Engineer: The target is a bacterial DNA alkylation repair protein: MINNIVSTYAFIKKGQVKDTFKIAEILLYDEHELINKAVGSWIREAGKKDREKLLAFLDQHGKSMPRVTLRMAIEKQDPEQRDYYMKLKP

The starting minibinder is: SEEEEEREEEAEELFEEIEDIKFQLFSQKAFEEASEYLEKVEKEREENGGGGEESEEKLRQELQINMKKIMYKEIEKMEKNLEKVRKLLLQ

A model of the two together, with the target as the first chain:
Amino acid sequence: MINNIVSTYAFIKKGQVKDTFKIAEILLYDEHELINKAVGSWIREAGKKDREKLLAFLDQHGKSMPRVTLRMAIEKQDPEQRDYYMKLKP
Amino acid sequence: SEEEEEREEEAEELFEEIEDIKFQLFSQKAFEEASEYLEKVEKEREENGGGGEESEEKLRQELQINMKKIMYKEIEKMEKNLEKVRKLLLQ
Repeated sequence: MINNIVSTYAFIKKGQVKDTFKIAEILLYDEHELINKAVGSWIREAGKKDREKLLAFLDQHGKSMPRVTLRMAIEKQDPEQRDYYMKLKP
Repeated sequence: SEEEEEREEEAEELFEEIEDIKFQLFSQKAFEEASEYLEKVEKEREENGGGGEESEEKLRQELQINMKKIMYKEIEKMEKNLEKVRKLLLQ
């Protein structure tokens, strides 16, 4: 099943969570759509290892970050959390 | 027709799955390269004792420039590989 292939994408180890958010801050406002999507995917995966760091990052940047990045970053959160962050506006 | 609509829907689903797999492979490689670069920079900084406030701003700018280069290199690679595969399939 394709689900097994997709699950092998979980490559961010627990020890890499801090580095992931550092990289995300460096690239967060790049204009390229693929970079925006990649950053969202990375912090989504890091959030699986440390949800509190993800939420703190989103509290800090959620109003201004690219919407596609935000949408991907919160994909695995509860519907209430997703709604809360998607409604944040500058 | 109903059969034609089903084939088009199935093809769209397959394209989306293929695009997702390609994106995830690109994303993993790009993260690995960015992480290696960040670790190299941080190790060199620890060995050199760090810097002052001006050095921090210059470092931040350098990180942004070089990580962007890493990302664009991986994007270009992915785009070239897709074109190469397309040409092989059309032979």

Analyst: Every structure and outcome here is a computational prediction, not a laboratory measurement.

Engineer: Glu17Asp, in the binder's first helix, would impair recognition of the target. True?

Analyst: Not true; predicted recognition improves, and this becomes the parent. Glu17 only grazes target Ile2, and the shorter Asp has no lasting contact. The gain may be indirect, since binder Ile21, Gln24 and Phe26 pick up target Ile2, Val6 and Ala38, respectively.

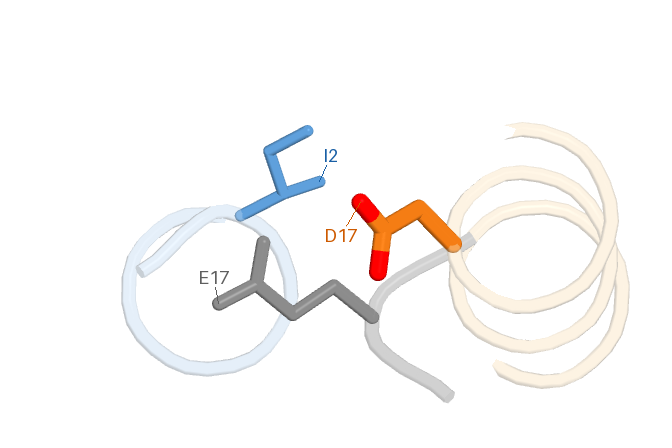
Glu17Asp near target Ile2, with the old side chain gray, the new one orange and target residues blue. Dashes in these pictures mark polar contacts in a single prediction; the description keeps to bonds found in a majority of the models.

Engineer: Does Met71Phe, in the second helix, bind more poorly than the parent, as my colleague thinks?

Analyst: Yes, predicted binding is weaker. Met71 nestles against target Leu27, Ile35 and Trp42. Phe loses Trp42, and binder Ser27 loses its hydrogen bonds to target Ser41 and Trp42. A rigid ring probably fits here less well than flexible methionine.

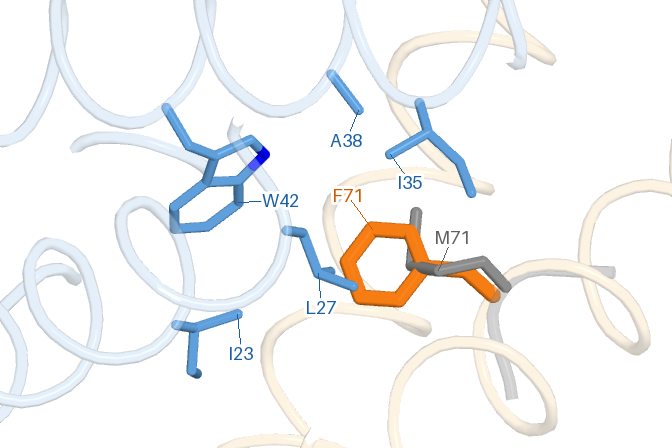
Met71Phe among target Leu27, Ile35 and Trp42.

Engineer: Is combining Gln24Leu, Ser27Ala, Leu63Gln and Tyr72Phe deleterious?

Analyst: No, it is predicted to be neutral, so the parent stays. Leu24 adds target Tyr9 to its Val6 contact, while Ala27 keeps only the backbone hydrogen bond to target Trp42. Gln63 still meets target Ile26, and Phe72 retains His32 and Ile35. Gains and losses may cancel.

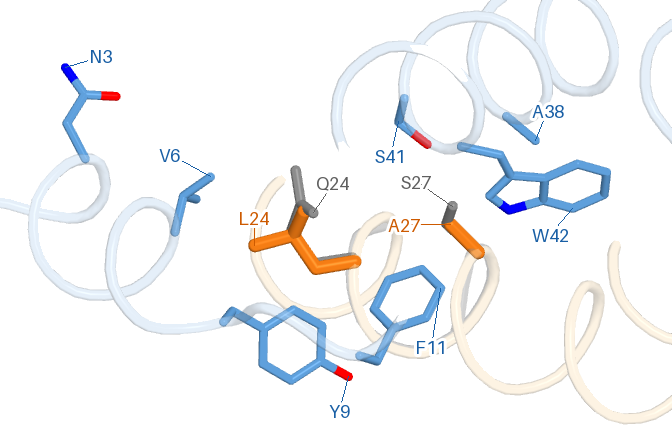
Ser27Ala and Gln24Leu near target Val6, Tyr9, Ser41 and Trp42.

Engineer: Any binding penalty from Ser35Tyr?

Analyst: None predicted, and no bonus, so it is set aside. Ser35, in the first helix, brushes target Ile23. Tyr covers Gln16, Asp19 and Ile23, but binder Phe31 loses Ile23, perhaps offsetting the added surface.

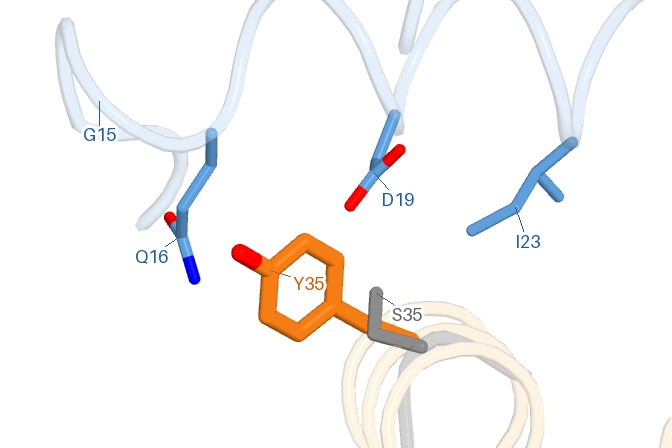
Ser35Tyr beside target Gln16, Asp19 and Ile23.

Engineer: What consequence do Glu3Ser, Ser35Tyr, Met67Phe and Met78Phe together have?

Analyst: Predicted binding becomes stronger, and all four enter the parent. In the second helix, Phe67 keeps methionine's contacts with target Ile23, Ile26 and Leu27, while Phe78 settles against Leu34, which Met78 scarcely reaches. Tyr35 packs as it does alone, and position 3 stays off the interface. Fuller hydrophobic packing plausibly helps, but no single mutation can take the credit.

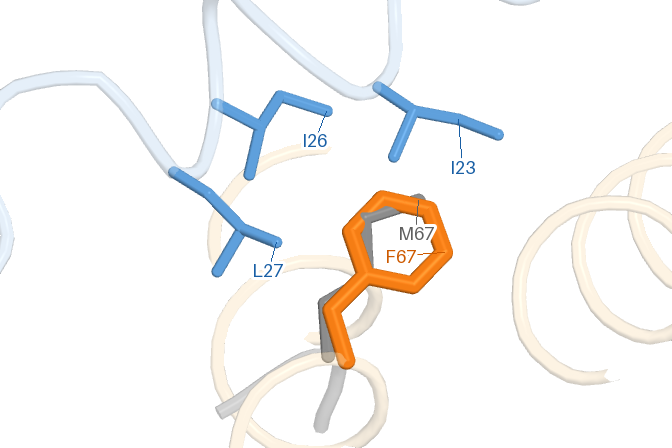
Met67Phe against target Ile23, Ile26 and Leu27.

Engineer: Gln24Arg, Leu25Val, Phe26Met and Leu38Trp together would impair recognition. True?

Analyst: Not true; modelled recognition holds steady, and the parent stays. Trp38 keeps leucine's contacts with target Asp19, Lys22 and Ile23, adding a hydrogen bond to Asp19. Arg24 reaches target Tyr9, but Met26 gives up Leu34. Position 25 touches nothing steadily.

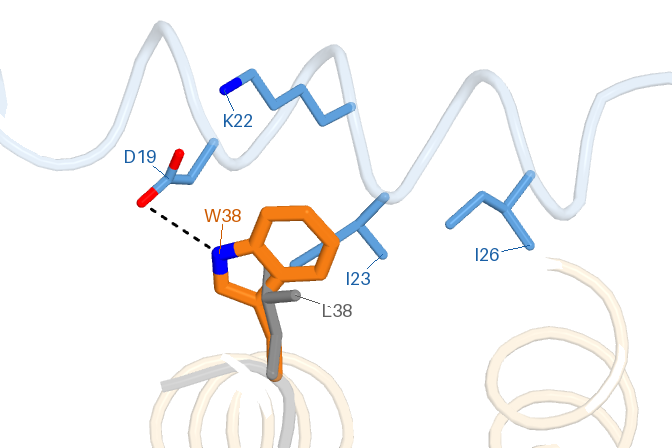
Leu38Trp beside target Asp19, Lys22 and Ile23.

Engineer: My colleague thinks Gln64Lys binds more poorly than the parent. Is that so?

Analyst: No, predicted binding is comparable, and Gln stays. Lys still leans on target Ile26 but loses glutamine's hydrogen bond to its backbone, so that bond seems dispensable.

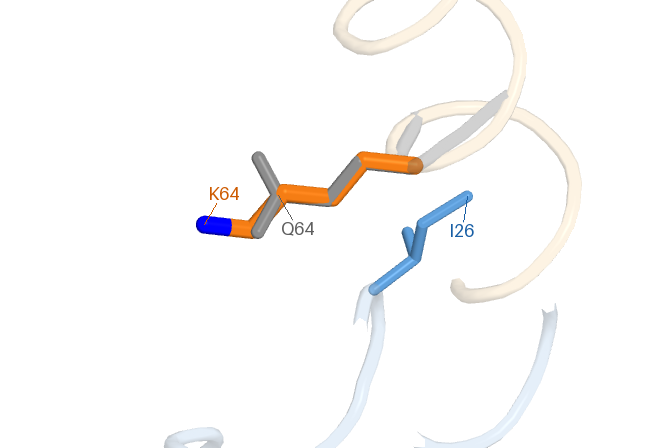
Gln64Lys beside target Ile26.

Engineer: Is Ser27Leu deleterious to binding?

Analyst: No, it is computed as neutral and not adopted. Leu trades serine's side-chain hydrogen bonds to target Ser41 and Trp42 for packing on Ala38 and Ser41. As with Ala, the backbone bond to Trp42 survives, suggesting the hydroxyl is optional.

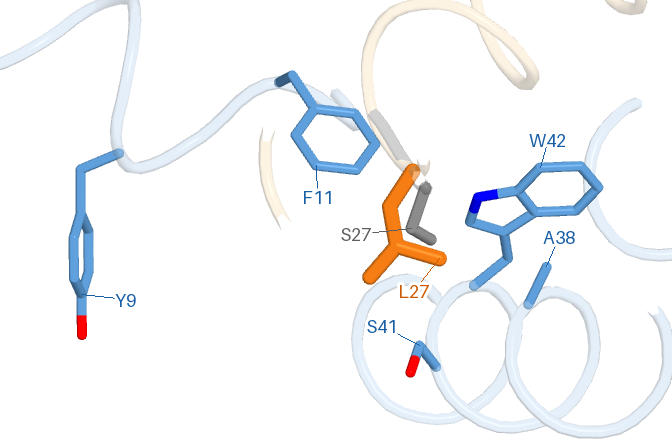
Ser27Leu near target Ala38, Ser41 and Trp42.

Engineer: Any penalty from Leu88Ala?

Analyst: Neither penalty nor bonus is predicted, so Leu stays. At this far end of the second helix, neither side chain engages the target.

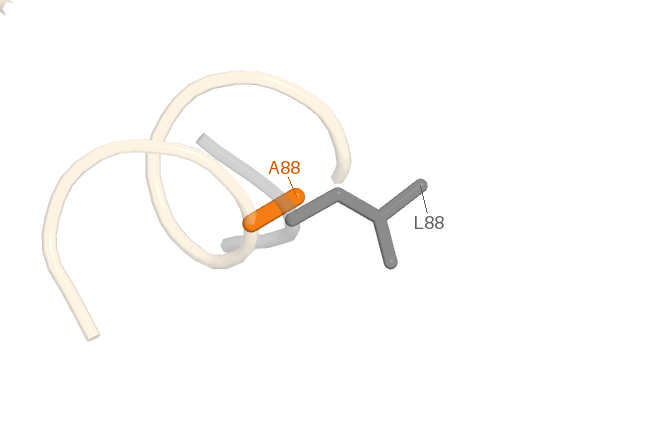
Leu88Ala, with no target residue close enough to draw.

Engineer: What does Glu39Asn do to binding?

Analyst: Predicted binding is unchanged, and Glu stays. Glu39 sits near target Asp19, another negative charge. Neutral Asn removes that pairing and hardly touches Asp19, so the repulsion probably costs little.

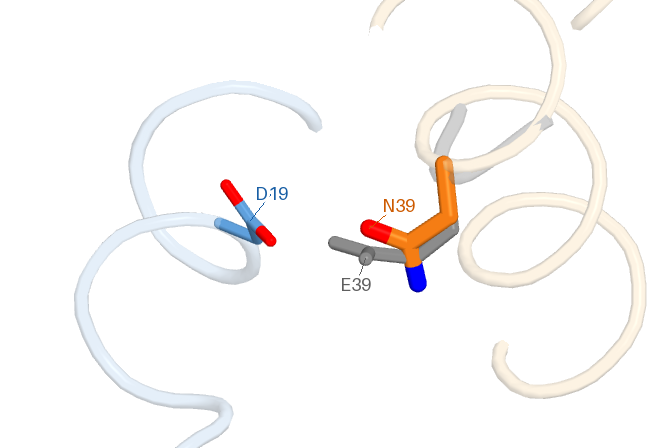
Glu39Asn near target Asp19.

Engineer: Gln24Met, Tyr35Asp, Leu63Trp and Met71Phe together would impair recognition. True?

Analyst: True, predicted recognition suffers severely. No reliable pose emerges, so the new contacts are unknown. Met71Phe is already unfavorable alone, Asp35 could repel target Asp19, and Trp63 might crowd target Ile26. Gln24 has little contact to lose. The blame cannot be apportioned.

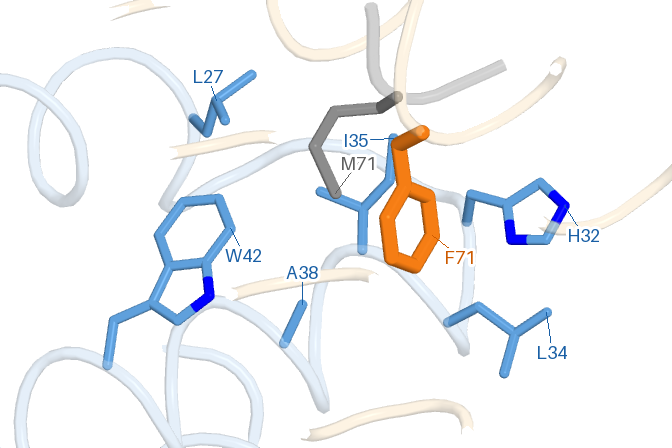
Met71Phe, with the variant laid onto the parent's pose, near target Leu27, Ile35 and Trp42.

Engineer: Does the design with Gln28Trp, Phe31Ile, Tyr35Ser and Leu38Asp bind more poorly, as my colleague suspects?

Analyst: Yes, far more poorly in the prediction, with no trustworthy pose. In the parent, Gln28 touches target Phe11, Phe31 spans Phe11, Ile12, Thr20 and Trp42, and Tyr35 and Leu38 cover Asp19 and Ile23. Removing both rings and putting an acid beside Asp19 may jointly undo that surface.

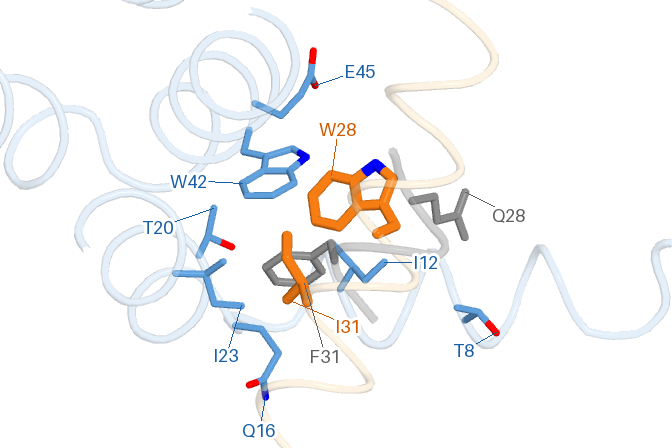
Phe31Ile and Gln28Trp near target Ile12, Thr20 and Trp42.

Engineer: Is Glu8Phe deleterious?

Analyst: Yes, it is predicted to be strongly deleterious. Neither side chain, early in the first helix, has a stable target contact. Elsewhere, binder Phe26 loses target Leu34 and Gln64 loses its hydrogen bond, but the contacts don't explain so large a drop.

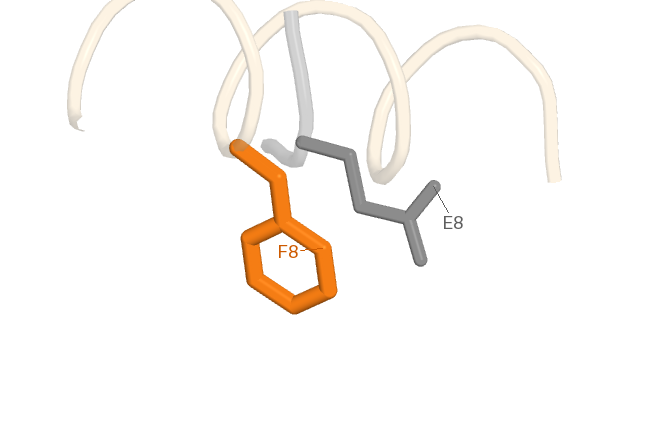
Glu8Phe, with the old binder laid onto the new pose and no target residue close enough to draw.

Engineer: Any binding penalty from Glu39Lys?

Analyst: None is expected, nor any bonus, so Glu remains. Lys turns the like-charge pairing with target Asp19 into a salt bridge, while binder Tyr35 loses target Ile23. With acidic, neutral and basic residues faring alike, charge here seems unimportant.

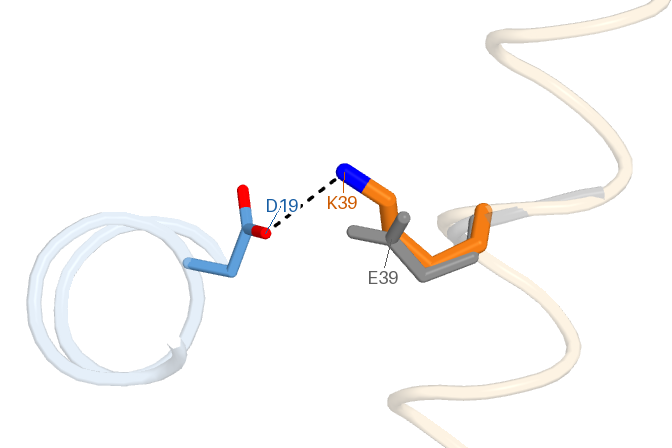
Glu39Lys beside target Asp19.

Engineer: What consequence does Phe26Tyr have?

Analyst: Predicted binding becomes much weaker, with no dependable pose. Phe26 rests on target Leu34. The design containing Met26 loses that contact without harm, so the trouble may be the added hydroxyl, which could be crowded or partly buried without a partner.

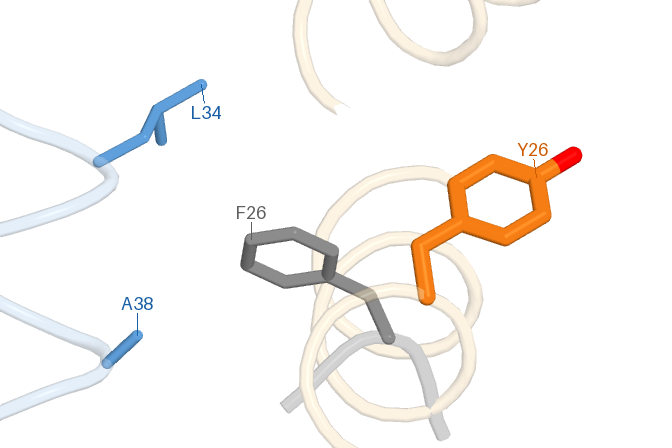
Phe26Tyr near target Leu34 and Ala38.

Engineer: Phe23Trp, Tyr35Phe, Glu42Arg and Tyr72Phe together would impair recognition. True?

Analyst: True, modelled recognition declines. Trp23 keeps target Leu34, Lys37 and Met72, both new phenylalanines broaden their packing, and Arg42 forms a salt bridge with target Asp19 in place of glutamate's with Lys22. However, the pose shifts: binder Phe26 loses target Leu34, and Ser27 loses its bonds to target Ser41 and Trp42, backbone included. That displacement may outweigh the additions.

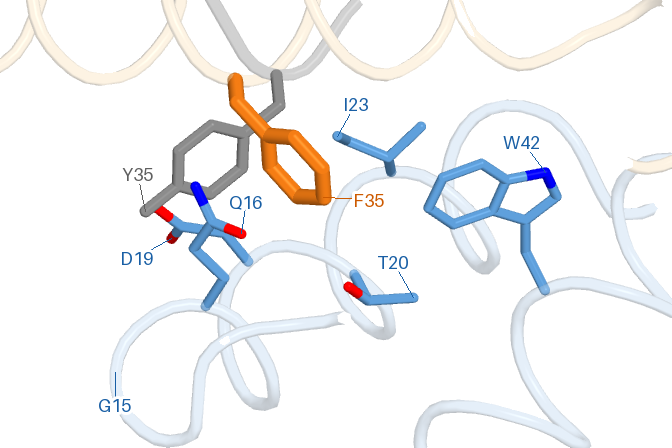
Tyr35Phe near target Gln16, Asp19, Thr20, Ile23 and Trp42.

Engineer: My colleague expects poorer binding from Ser27Ala, Phe31Tyr, Tyr35Ser and Gly52Ser together. Correct?

Analyst: No, computed binding is comparable, so the parent stays. Tyr31 keeps phenylalanine's contacts, gains target Ile23 and hydrogen-bonds to Thr20, perhaps compensating for the packing lost with Ser35. Ala27 again retains the backbone bond, and loop position 52 makes no steady contact.

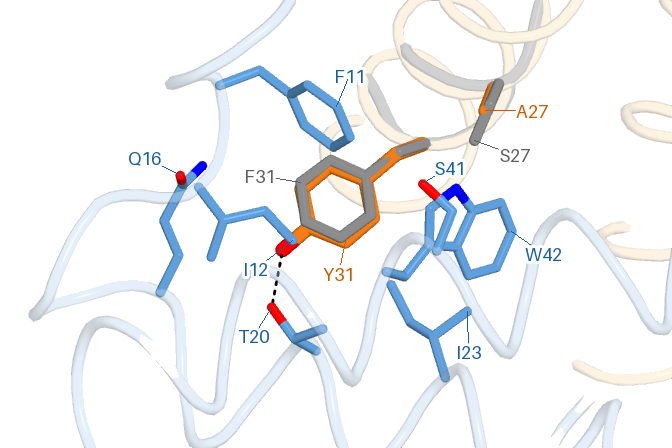
Phe31Tyr and Ser27Ala near target Phe11, Thr20, Ser41 and Trp42.

Engineer: Is Gln28Ser deleterious?

Analyst: No, it is predicted to be neutral, and Gln stays. Ser still touches target Phe11, so a long side chain appears unnecessary.

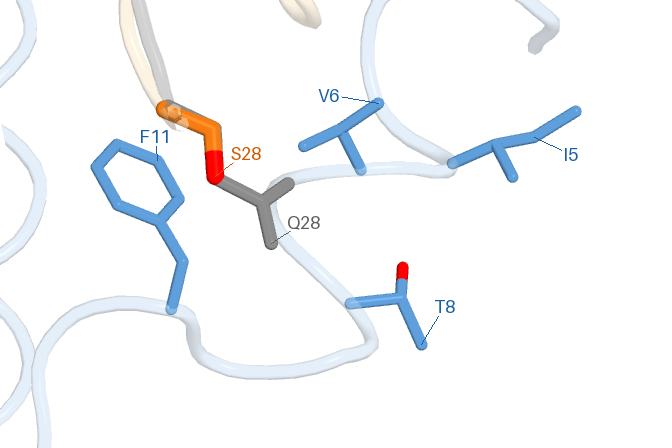
Gln28Ser beside target Phe11.

Engineer: Any penalty from Ile21Leu?

Analyst: The prediction shows neither penalty nor bonus, so Ile stays. It skims target Ile2 and Val6, whereas Leu packs against Ile2, apparently too peripheral a gain to matter.

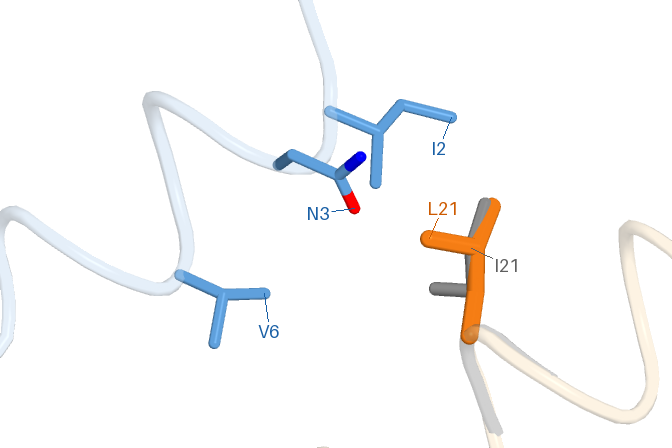
Ile21Leu near target Ile2 and Val6.

Engineer: Which design is best overall?

Analyst: The one carrying Glu3Ser, Glu17Asp, Ser35Tyr, Met67Phe and Met78Phe, which has a confidently modelled interface and is predicted to bind better than the start: SESEEEREEEAEELFEDIEDIKFQLFSQKAFEEAYEYLEKVEKEREENGGGGEESEEKLRQELQINFKKIMYKEIEKFEKNLEKVRKLLLQ

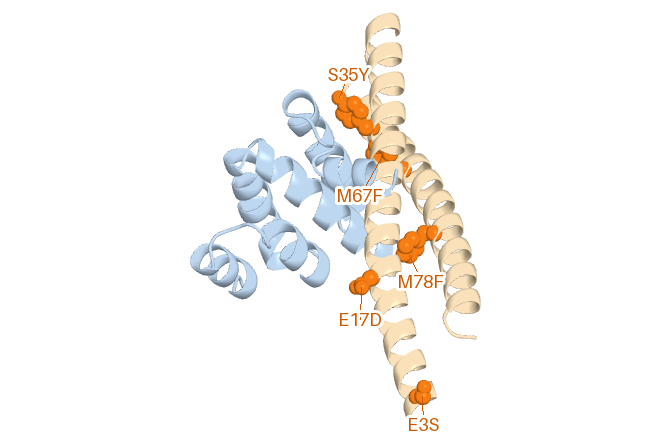
The final complex, with the target pale blue, the binder pale orange and side chains that differ from the start as orange spheres.

Engineer: What does this target want from a binder?

Analyst: The predictions favor a broad hydrophobic face across both helices. On the first, that means an aromatic at 31 against target Phe11, Ile12, Thr20 and Trp42, Phe23 and Phe26 by target Leu34, and a sizeable hydrophobe at 38 over target Ile23. Position 27 keeps its backbone bond to target Trp42 with Ser, Ala or Leu.

On the second helix, they favor flexible Met71 against target Leu27, Ile35 and Trp42, with an aromatic at 72 and Ile75 beside target His32 and Ile35. Phe67 and Phe78 extend the packing, though their benefit appears only in combination. Binder Glu42 and Lys68 form salt bridges with target Lys22 and Asp30, while charge at 39 matters little.

The predictions argue against Phe at 71, Tyr at 26 and Phe at 8, and, less certainly, against acids at 35 or 38 or losing the ring at 31. Extra contacts alone are no assurance of better predicted binding.